# Nanobody mutations against a DUF1963 domain-containing protein

The target was a DUF1963 domain-containing protein from *Novosphingobium chloroacetimidivorans*.

Target sequence: MAIDWQKLPERGSALPFNGDQVLLAVPNRLASGRTDPDFPYELHLARWDDDEGMWATNETDDETDGILWLAAAAPTFWAEIDLPY

Starting nanobody, numbered sequentially along the chain: QVQLQESGGGLVQAGGSLRLSCAASGGTFSINPVGWFRQAPGKEREFVAASRWDGDSTYYADSVRGRFTISRDNAKNTVYLEMNSLKPEDTAVYYCAASVRLKFTYSSSRSYDFWGQGTQVTVSS

Predicted starting complex, target first:
């Protein structure tokens, strides 16, 4: 079953900015600015944090255990996640 | 290229206060976050506090929470660290740092791309 990728909407939208965990696709860009041809996207599980105006991922820095944050505009697509029952 | 310059360090008695400044030049409105780190002799550099230019969120290390306050003056491209109730263990070189990354952790020095040269803070007993 294919993931139903949606373009990231303006920040006024309820989804994906309601705080639920979603899947984000972040373009994987090389230093040149070009997209990596082998891995064009990094995928992150994250939720929108209204106080920060950014995405809080499920990942942490292994040196400090701090949350890995994504800037508001870093993802270009998102998808809903269906949890296993 | 972004350049950062710390100032305001010095010698202070335990229980005293200092305010550090970090002036940014050379293109600043894409800097996000800006943070303070410190390094005491013989120790690893550690996170102190961070703030964002495009928001009001602040983050503090547990060891300074309630005593230190980070703030900024966007018109002057300057970030401040107000240090109160200083203790001898706060003695360190304090560094200002800035990130231009889309992915980052506030407390990780690896997330910061530009660093100042540091300012010494010495807290005596």
């Amino acid at each position: 079953m294919a993931i139903d990728w949606q373009k990231l909407p303006e920040r006024g939208s309820a989804l994906p900015f309601n705080g639920d965990q979603v899947l984000l696709a972040v373009p994987n860009r090389l230093a040149s600015g070009r997209t990596d041809p082998d891995f064009p996207y990094e995928l992150h599980l994250a939720r929108w944090d209204d106080d920060e105006g950014m995405w809080a991922t499920n990942e942490t820095d292994d040196e400090t255990d701090g949350i890995l944050w994504l800037a508001a505009a870093a993802p270009t697509f998102w998808a809903e996640i269906d949890l296993p029952y | 290229q972004v350049q950062l310059q710390e100032s305001g360090g010095g010698l202070v008695q335990a229980g005293g206060s200092l305010r550090l400044s970090c002036a940014a030049s050379g293109g600043t409105f894409s800097i996000n976050p800006v943070g303070w780190f410190r390094q005491a002799p013989g120790k690893e550099r550690e996170f102190v506090a961070a703030s964002r230019w495009d928001g009001d969120s602040t983050y503090y290390a547990d060891s300074v929470r309630g005593r230190f306050t980070i703030s900024r003056d966007n018109a002057k491209n300057t970030v401040y660290l107000e240090m109160n109730s200083l203790k001898p263990e706060d003695t360190a070189v304090y560094y200002c740092a800035a990130s231009v990354r889309l992915k980052f952790t506030y407390s990780s020095s690896r997330s910061y791309d530009f660093w100042g040269q540091g300012t010494q803070v010495t807290v005596s007993s």

All structures and binding effects described here were computed, and none was measured.

## Trial 1: Arg52→Thr + Ser57→Gly + Tyr59→Phe + Phe104→Leu

These four nanobody mutations were predicted to weaken binding greatly relative to the starting design, the first parent sequence. In the parent, CDR2 residues Arg52, Ser57 and Tyr59 all hydrogen-bonded to target Glu52, and Arg52 also paired with its charge. Phe104, in CDR3, packed against target Met54 and Trp69. The variant had no reliable pose, but stripping polar partners from a carboxylate while shrinking an aromatic contact could explain the decline.

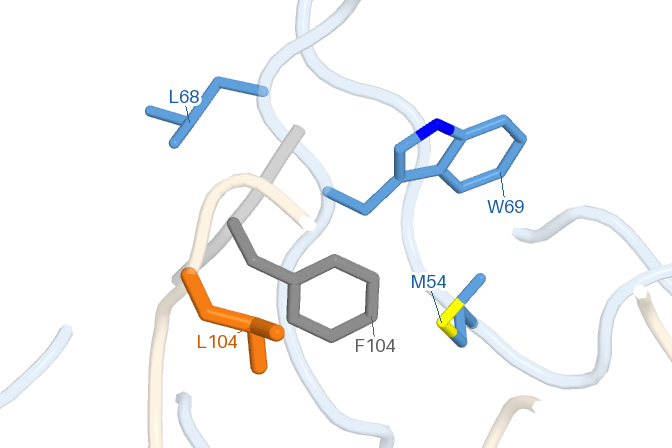
Phe104→Leu beside target Met54, Leu68 and Trp69, with the old side chain gray, the new one orange and target residues blue. These views use one predicted model apiece and draw its polar contacts as dashes; the description keeps to bonds found in a majority of the models.

## Trial 2: Leu102→Asp + Phe104→Ile + Thr105→Ser + Arg110→Tyr

This CDR3 variant was far inferior by the score. Leu102 had rested on target Ala74, Thr105 had packed against target Asp61, Gly66 and Ile67, and Arg110 had formed salt bridges with target Asp61, Asp62 and Glu63. The new contacts could not be established. Losing the Phe104 ring and the Thr105 methyl may have loosened the packing, although no mutation was tested separately.

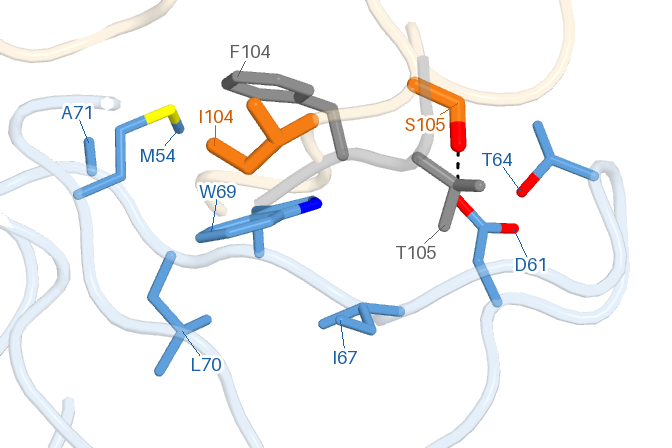
Thr105→Ser + Phe104→Ile with target Met54, Asp61, Ile67 and Trp69.

## Trial 3: Arg52→Trp + Leu102→Tyr + Thr105→Phe + Tyr106→Val

A large weakening of binding was predicted for this set. Tyr106 had served two purposes, packing on target Met54 and Trp69 and hydrogen-bonding to target Glu52. Valine has neither its reach nor its hydroxyl, and phenylalanine may have been too bulky for the space occupied by Thr105. The variant's placement was too uncertain to check either idea.

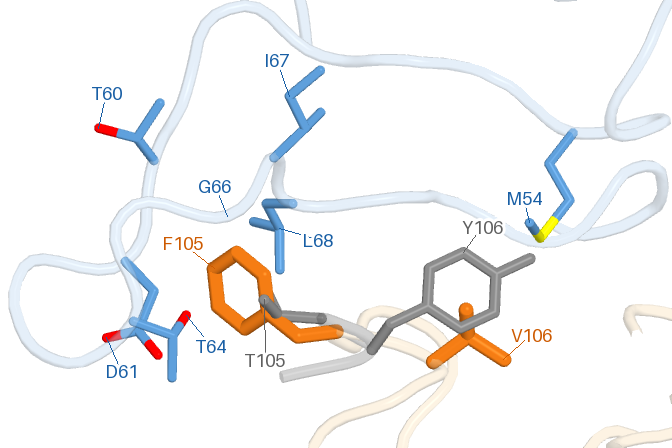
Thr105→Phe + Tyr106→Val with target Met54, Asp61, Gly66 and Ile67.

## Trial 4: Tyr59→Lys + Leu102→Tyr + Phe104→Ile + Ser108→Tyr

By the score, this combination fell far below the parent sequence. Ser108 had hydrogen-bonded to target Asp61 at close range, a contact that a long tyrosine would struggle to reproduce. Lys59 could in principle have paired with target Glu52, but it replaced a packing ring, as did Ile104. No dependable complex emerged.

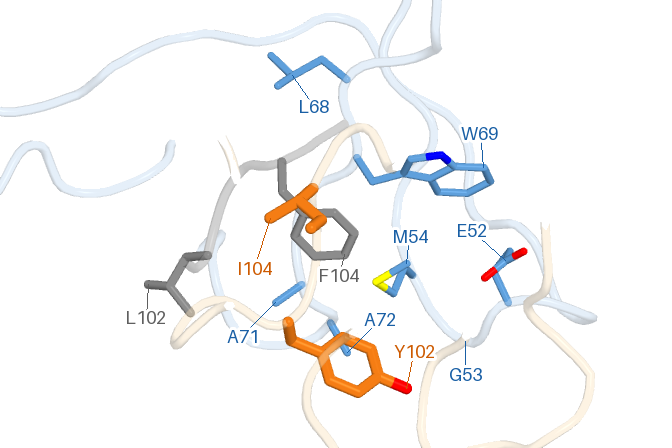
Leu102→Tyr + Phe104→Ile, laid onto the parent's pose, near target Met54, Trp69 and Ala71.

## Trial 5: Arg52→Tyr + Phe104→Pro

The pair was predicted to weaken binding sharply. Tyr52 removed the charge that had paired with target Glu52. Phe104 had made a main-chain hydrogen bond with target Trp69, and proline, which lacks an amide hydrogen and restricts the backbone, plausibly disturbed that pairing as well as the packing. The binding geometry remained unresolved.

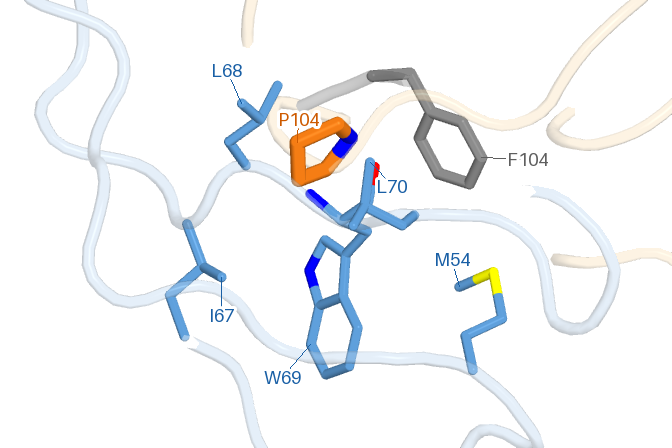
Phe104→Pro, overlaid on the parent's pose, with target Met54, Leu68 and Trp69.

## Trial 6: Leu102→Phe + Phe104→Val + Ser108→Ala + Arg110→Leu

These mutations gave a much inferior design by the score. Ala108 and Leu110 could not keep their predecessors' polar contacts with the acidic target loop around Asp61, and Val104 offered little surface to target Met54 and Trp69. A phenylalanine at 102 did not make up for the accompanying changes, and the variant could not be placed with confidence.

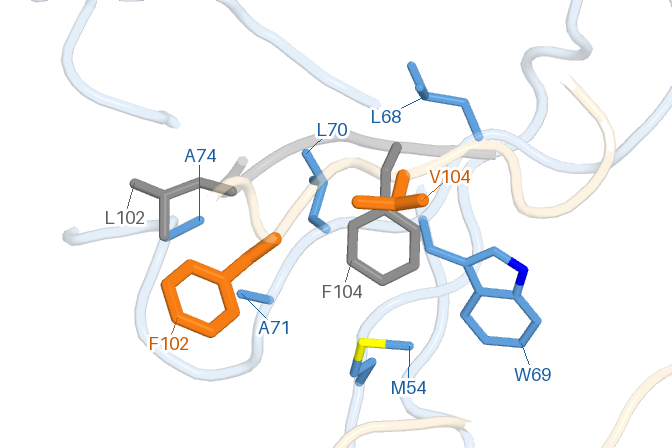
Leu102→Phe + Phe104→Val, set on the parent's pose, with target Met54, Trp69, Ala71 and Ala74.

## Trial 7: Arg52→Met + Leu102→Arg + Ser107→Val + Ser108→Ile

Predicted binding was far weaker with these substitutions, even though Phe104 was retained. Ser107 and Ser108 had hydrogen-bonded to target Thr64 and Asp61, respectively, and their branched replacements had no hydroxyls. Arg102 put a charge where leucine had met a small nonpolar residue, target Ala74. Without a trustworthy pose, these effects could not be separated from that of Met52.

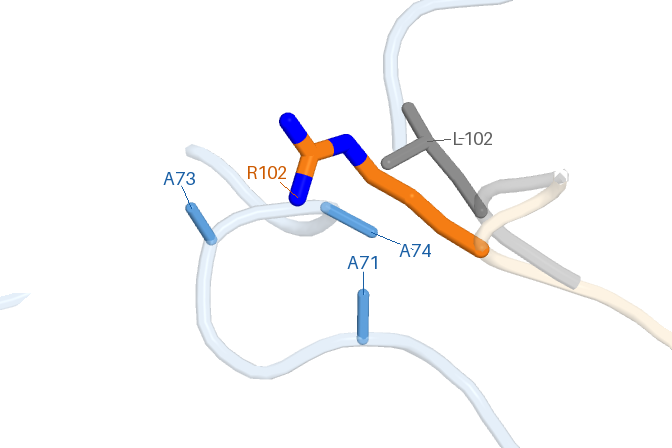
Leu102→Arg, superposed on the parent's pose, beside target Ala71, Ala73 and Ala74.

## Trial 8: Lys103→Phe + Tyr106→Trp

The double mutant was inferior by the score. Lys103 had packed on target Leu68 and Leu70 while its amine formed a salt bridge with target Glu42. Phenylalanine could supply only the nonpolar part of that role. Trp106 remained aromatic but lacked the hydroxyl suited to target Glu52. Either loss may have mattered, though the new arrangement was uncertain.

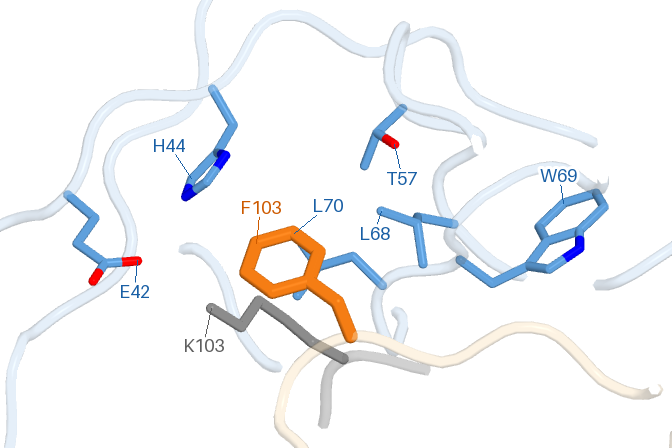
Lys103→Phe with target Glu42, His44, Leu68 and Leu70.

## Trial 9: Arg52→Gly + Tyr59→Phe + Lys103→Gly + Phe104→Met

Together, these mutations were predicted to weaken binding severely. The glycines deleted side chains that had bridged to target Glu52 and Glu42, and Phe59 lost a hydroxyl directed at target Glu52. Met104 was hydrophobic but had no flat ring to lay against target Trp69. The model settled on no credible pose, consistent with several losses at once.

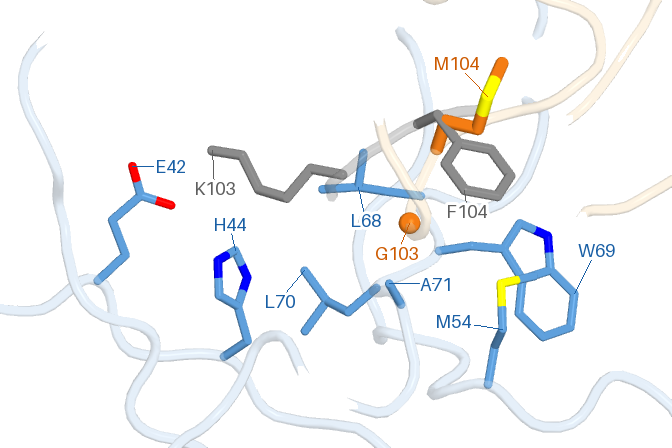
Lys103→Gly + Phe104→Met, laid onto the parent's pose, with target Glu42, Met54, Trp69 and Leu70.

## Trial 10: Lys103→Trp + Phe104→Val + Tyr106→Leu + Arg110→Asn

The score placed this variant far below the parent sequence. Both rings that had packed on target Met54 and Trp69 became aliphatic, and two positive charges facing target carboxylates were removed. Damage to the shared aromatic contact was a plausible cause, but no reliable structure was available to support it.

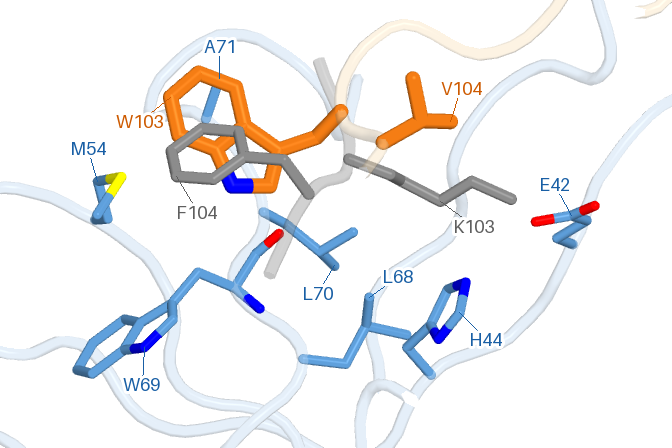
Lys103→Trp + Phe104→Val near target Glu42, Met54, Trp69 and Leu70.

## Trial 11: Ser57→Ile + Phe104→Tyr

These two mutations were predicted to weaken binding greatly, and left the pose undetermined. Ile57 could not replace the serine's hydrogen bond to target Glu52. Tyr104 kept the ring but added a hydroxyl, which may have been crowded or poorly solvated beside target Met54 and Trp69. Either mutation could have been responsible.

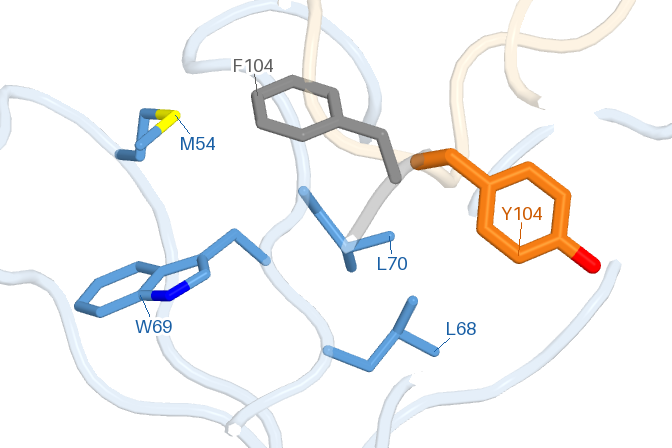
Phe104→Tyr with target Met54, Leu68, Trp69 and Leu70.

## Trial 12: Ser57→Lys + Leu102→Ala + Phe104→Glu + Ser107→Val

This design proved far inferior by the score. Glu104 brought a carboxylate to the nonpolar patch formed by target Met54 and Trp69, where burying a charge would be costly. Val107 gave up the hydrogen bond to target Thr64. No convincing complex was obtained, so any benefit of Lys57 near target Glu52 could not be judged.

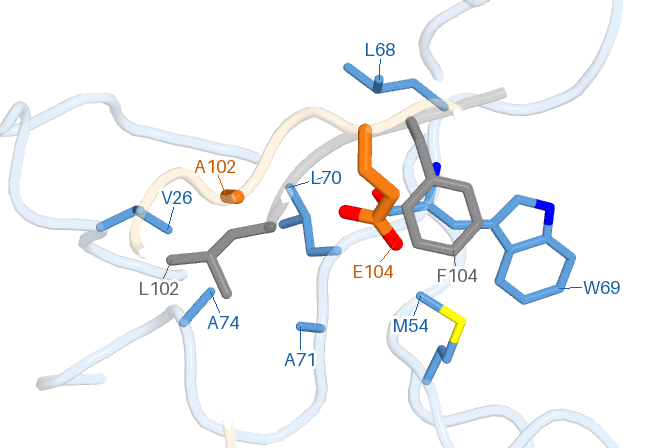
Phe104→Glu + Leu102→Ala with target Met54, Trp69, Ala71 and Ala74.

## Trial 13: Ser57→Arg + Leu102→Asp + Ser109→Lys + Arg110→Asn

This set was predicted to strengthen binding and became the parent sequence. Where Ser57 had hydrogen-bonded only to target Glu52, Arg57 formed salt bridges with target Asp49, Asp51 and Glu52. Its long, positive side chain suited this acidic cluster and may have driven the gain, although it was not tested alone.

Asp102 kept the main-chain hydrogen bond to target Ala71 and packed on target Ala71 and Ala74. Neither Lys109 nor Asn110 made a persistent contact. Ser107 gained packing on target Thr64, whereas Ser108 lost its hydrogen bond to target Asp61. The Arg110 salt bridges also disappeared, so they were dispensable in this combination.

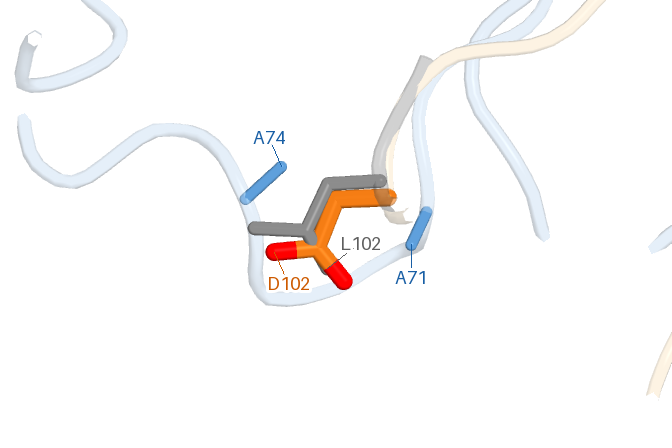
Leu102→Asp beside target Ala71 and Ala74.

## Trial 14: Arg52→Met + Asp102→Thr

The resulting design was superior by the score, and both mutations were carried forward. The pose shifted. Met52 gave up the arginine's polar bonds to target Glu52, kept its packing on target Met54 and reached target Ala71. Thr102 lost the main-chain bond to target Ala71 and only grazed target Val26, Glu42, His44, Trp69 and Leu70.

Elsewhere, nanobody Asp54 gained packing and a hydrogen bond to the backbone of target Ala73. Arg57 exchanged its salt bridges with target Asp49 and Asp51 for a hydrogen bond to the latter's backbone, and Tyr59 lost its bond to the side chain of target Glu52. Better nonpolar packing, or removal of a negative charge near an acidic target, may have outweighed these losses. Met52 had also appeared in trial 7, so its value could have depended on the other mutations present.

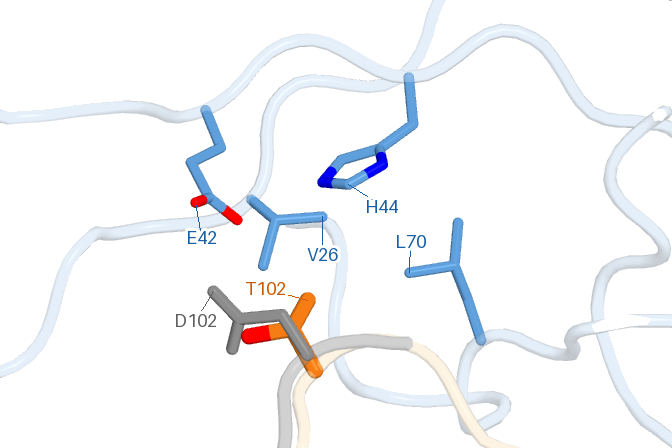
Asp102→Thr, with the old binder laid onto the new pose, near target Val26, Glu42, His44 and Leu70.

## Trial 15: Met52→Leu + Asp54→Gly + Lys103→Val + Ser108→Gly

Binding was predicted to be much weaker than that of the new parent sequence. Leu52 still touched target Met54 but not Ala71, and Gly54 lost the hydrogen bonds to the backbone of target Ala72 and Ala73. In the shifted pose, Lys103 had formed a salt bridge with target Glu59 and packed on target His44, Thr57 and Leu70. Val103 reached only target Leu68 and Leu70.

Gly108 lost hydrogen bonds to target Asp61 and Glu63, and Phe104, Thr105 and Tyr106 also shed contacts. New bonds from Asn110 to target Glu63 apparently could not offset this widespread erosion.

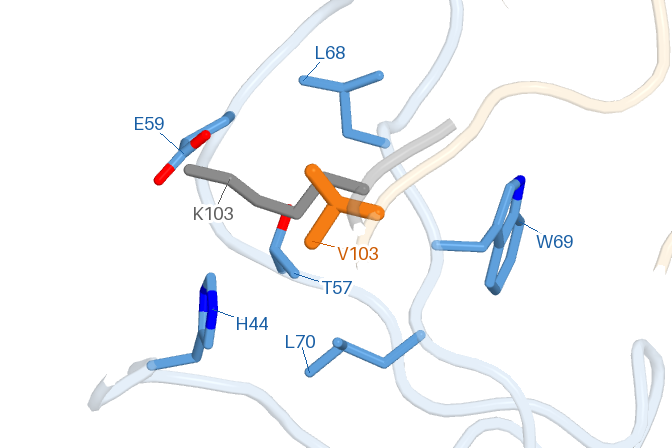
Lys103→Val with target His44, Glu59, Leu68 and Leu70.

## Trial 16: Arg57→Ser + Thr102→Leu

Restoring these two starting residues made the design far inferior by the score, with no well-defined pose. Serine was probably too short to reach the backbone of target Asp51 as Arg57 had. Leucine may have fitted poorly near target Glu42 and His44 in the shifted arrangement, although the faint contacts of Thr102 explained little.

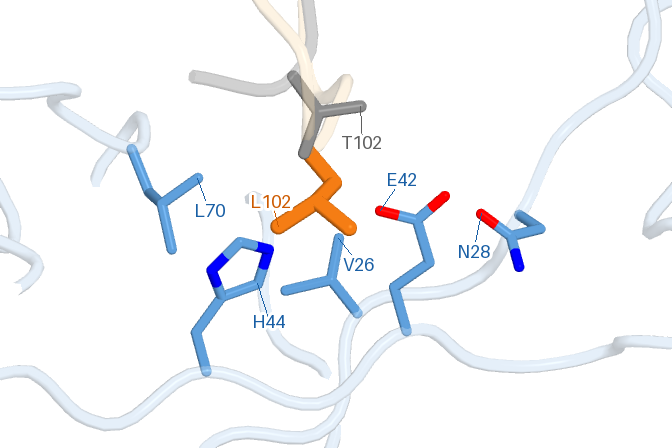
Thr102→Leu near target Val26, Glu42, His44 and Leu70.

## Trial 17: Phe29→Leu + Arg57→Lys + Phe104→Ile + Lys109→Gln

A large loss of binding strength was predicted for this variant, whose placement was unreliable. Phe29, in CDR1, had made no lasting target contact, but Phe104 had packed on target Met54, Trp69, Leu70 and Ala71, a surface that isoleucine would cover less fully. Gln109 could not retain the salt bridge that Lys109 had by then formed with target Glu63. Lys57 kept the charge but not arginine's hydrogen-bonding geometry.

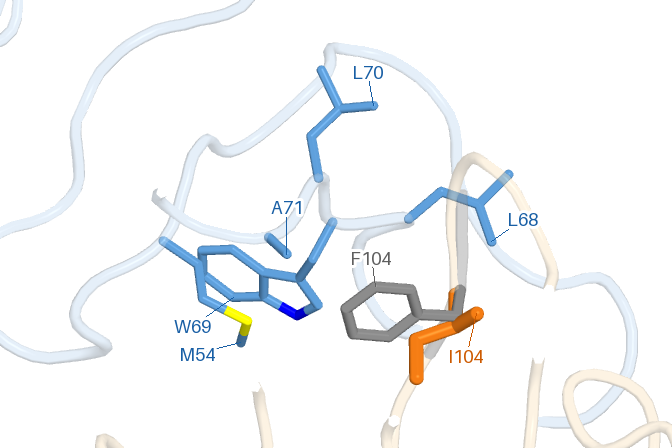
Phe104→Ile, overlaid on the parent's pose, with target Met54, Trp69, Leu70 and Ala71.

## Trial 18: Tyr59→Arg + Ser108→Phe

This pair ranked far below the parent sequence by the score. Tyr59 had packed on target Glu52 and Met54 and hydrogen-bonded to the backbone of target Glu52, a fit that a flexible arginine might not reproduce. Phe108 put a bulky nonpolar ring where serine had bonded to target Asp61 and Glu63. The variant's own contacts could not be determined.

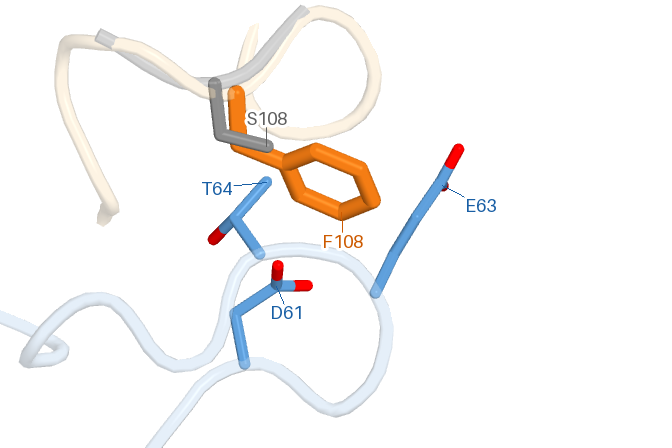
Ser108→Phe beside target Asp61, Glu63 and Thr64.

## Final design and the target's preferences

The best design came from trial 14 and carried Arg52→Met + Ser57→Arg + Leu102→Thr + Ser109→Lys + Arg110→Asn. It was far superior to the start by the score, and its interface was predicted with moderate confidence.

Final sequence: QVQLQESGGGLVQAGGSLRLSCAASGGTFSINPVGWFRQAPGKEREFVAASMWDGDRTYYADSVRGRFTISRDNAKNTVYLEMNSLKPEDTAVYYCAASVRTKFTYSSKNSYDFWGQGTQVTVSS

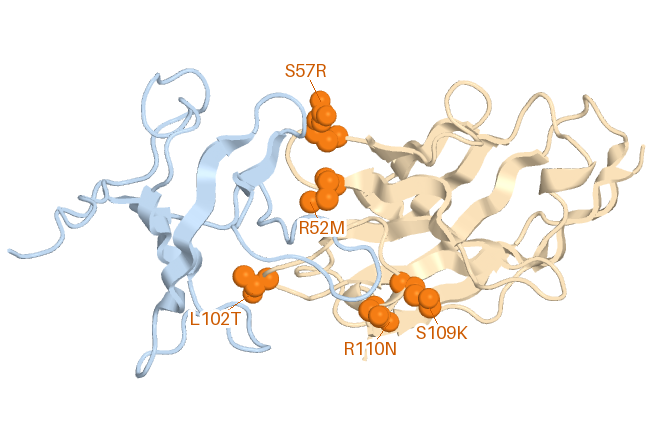
The final complex, with the target pale blue, the nanobody pale orange and side chains that differ from the start as orange spheres.

The predictions favored an aromatic center, with nanobody Phe104 and Tyr106 against target Met54 and Trp69, and the main chain of Phe104 paired with that tryptophan. Every variant replacing either residue was inferior, although all carried other mutations. Beside them, the favored design kept a long, positive Lys103 for target Glu59, a compact Thr105 against the backbone of target Ile67, a small hydroxyl-bearing Ser108 for target Asp61 and Glu63, and Lys109 for target Glu63.

In CDR2, the predictions favored nonpolar Met52 against target Met54 and Ala71, with Asp54, Arg57 and Tyr59 hydrogen-bonding to the target backbone. Position 102 preferred threonine only in combination, and position 110 did not need a charge. The results argued against shrinking or charging the aromatic center, replacing Lys103 with an uncharged residue, or putting nonpolar side chains in place of the serines facing the target's acidic loop.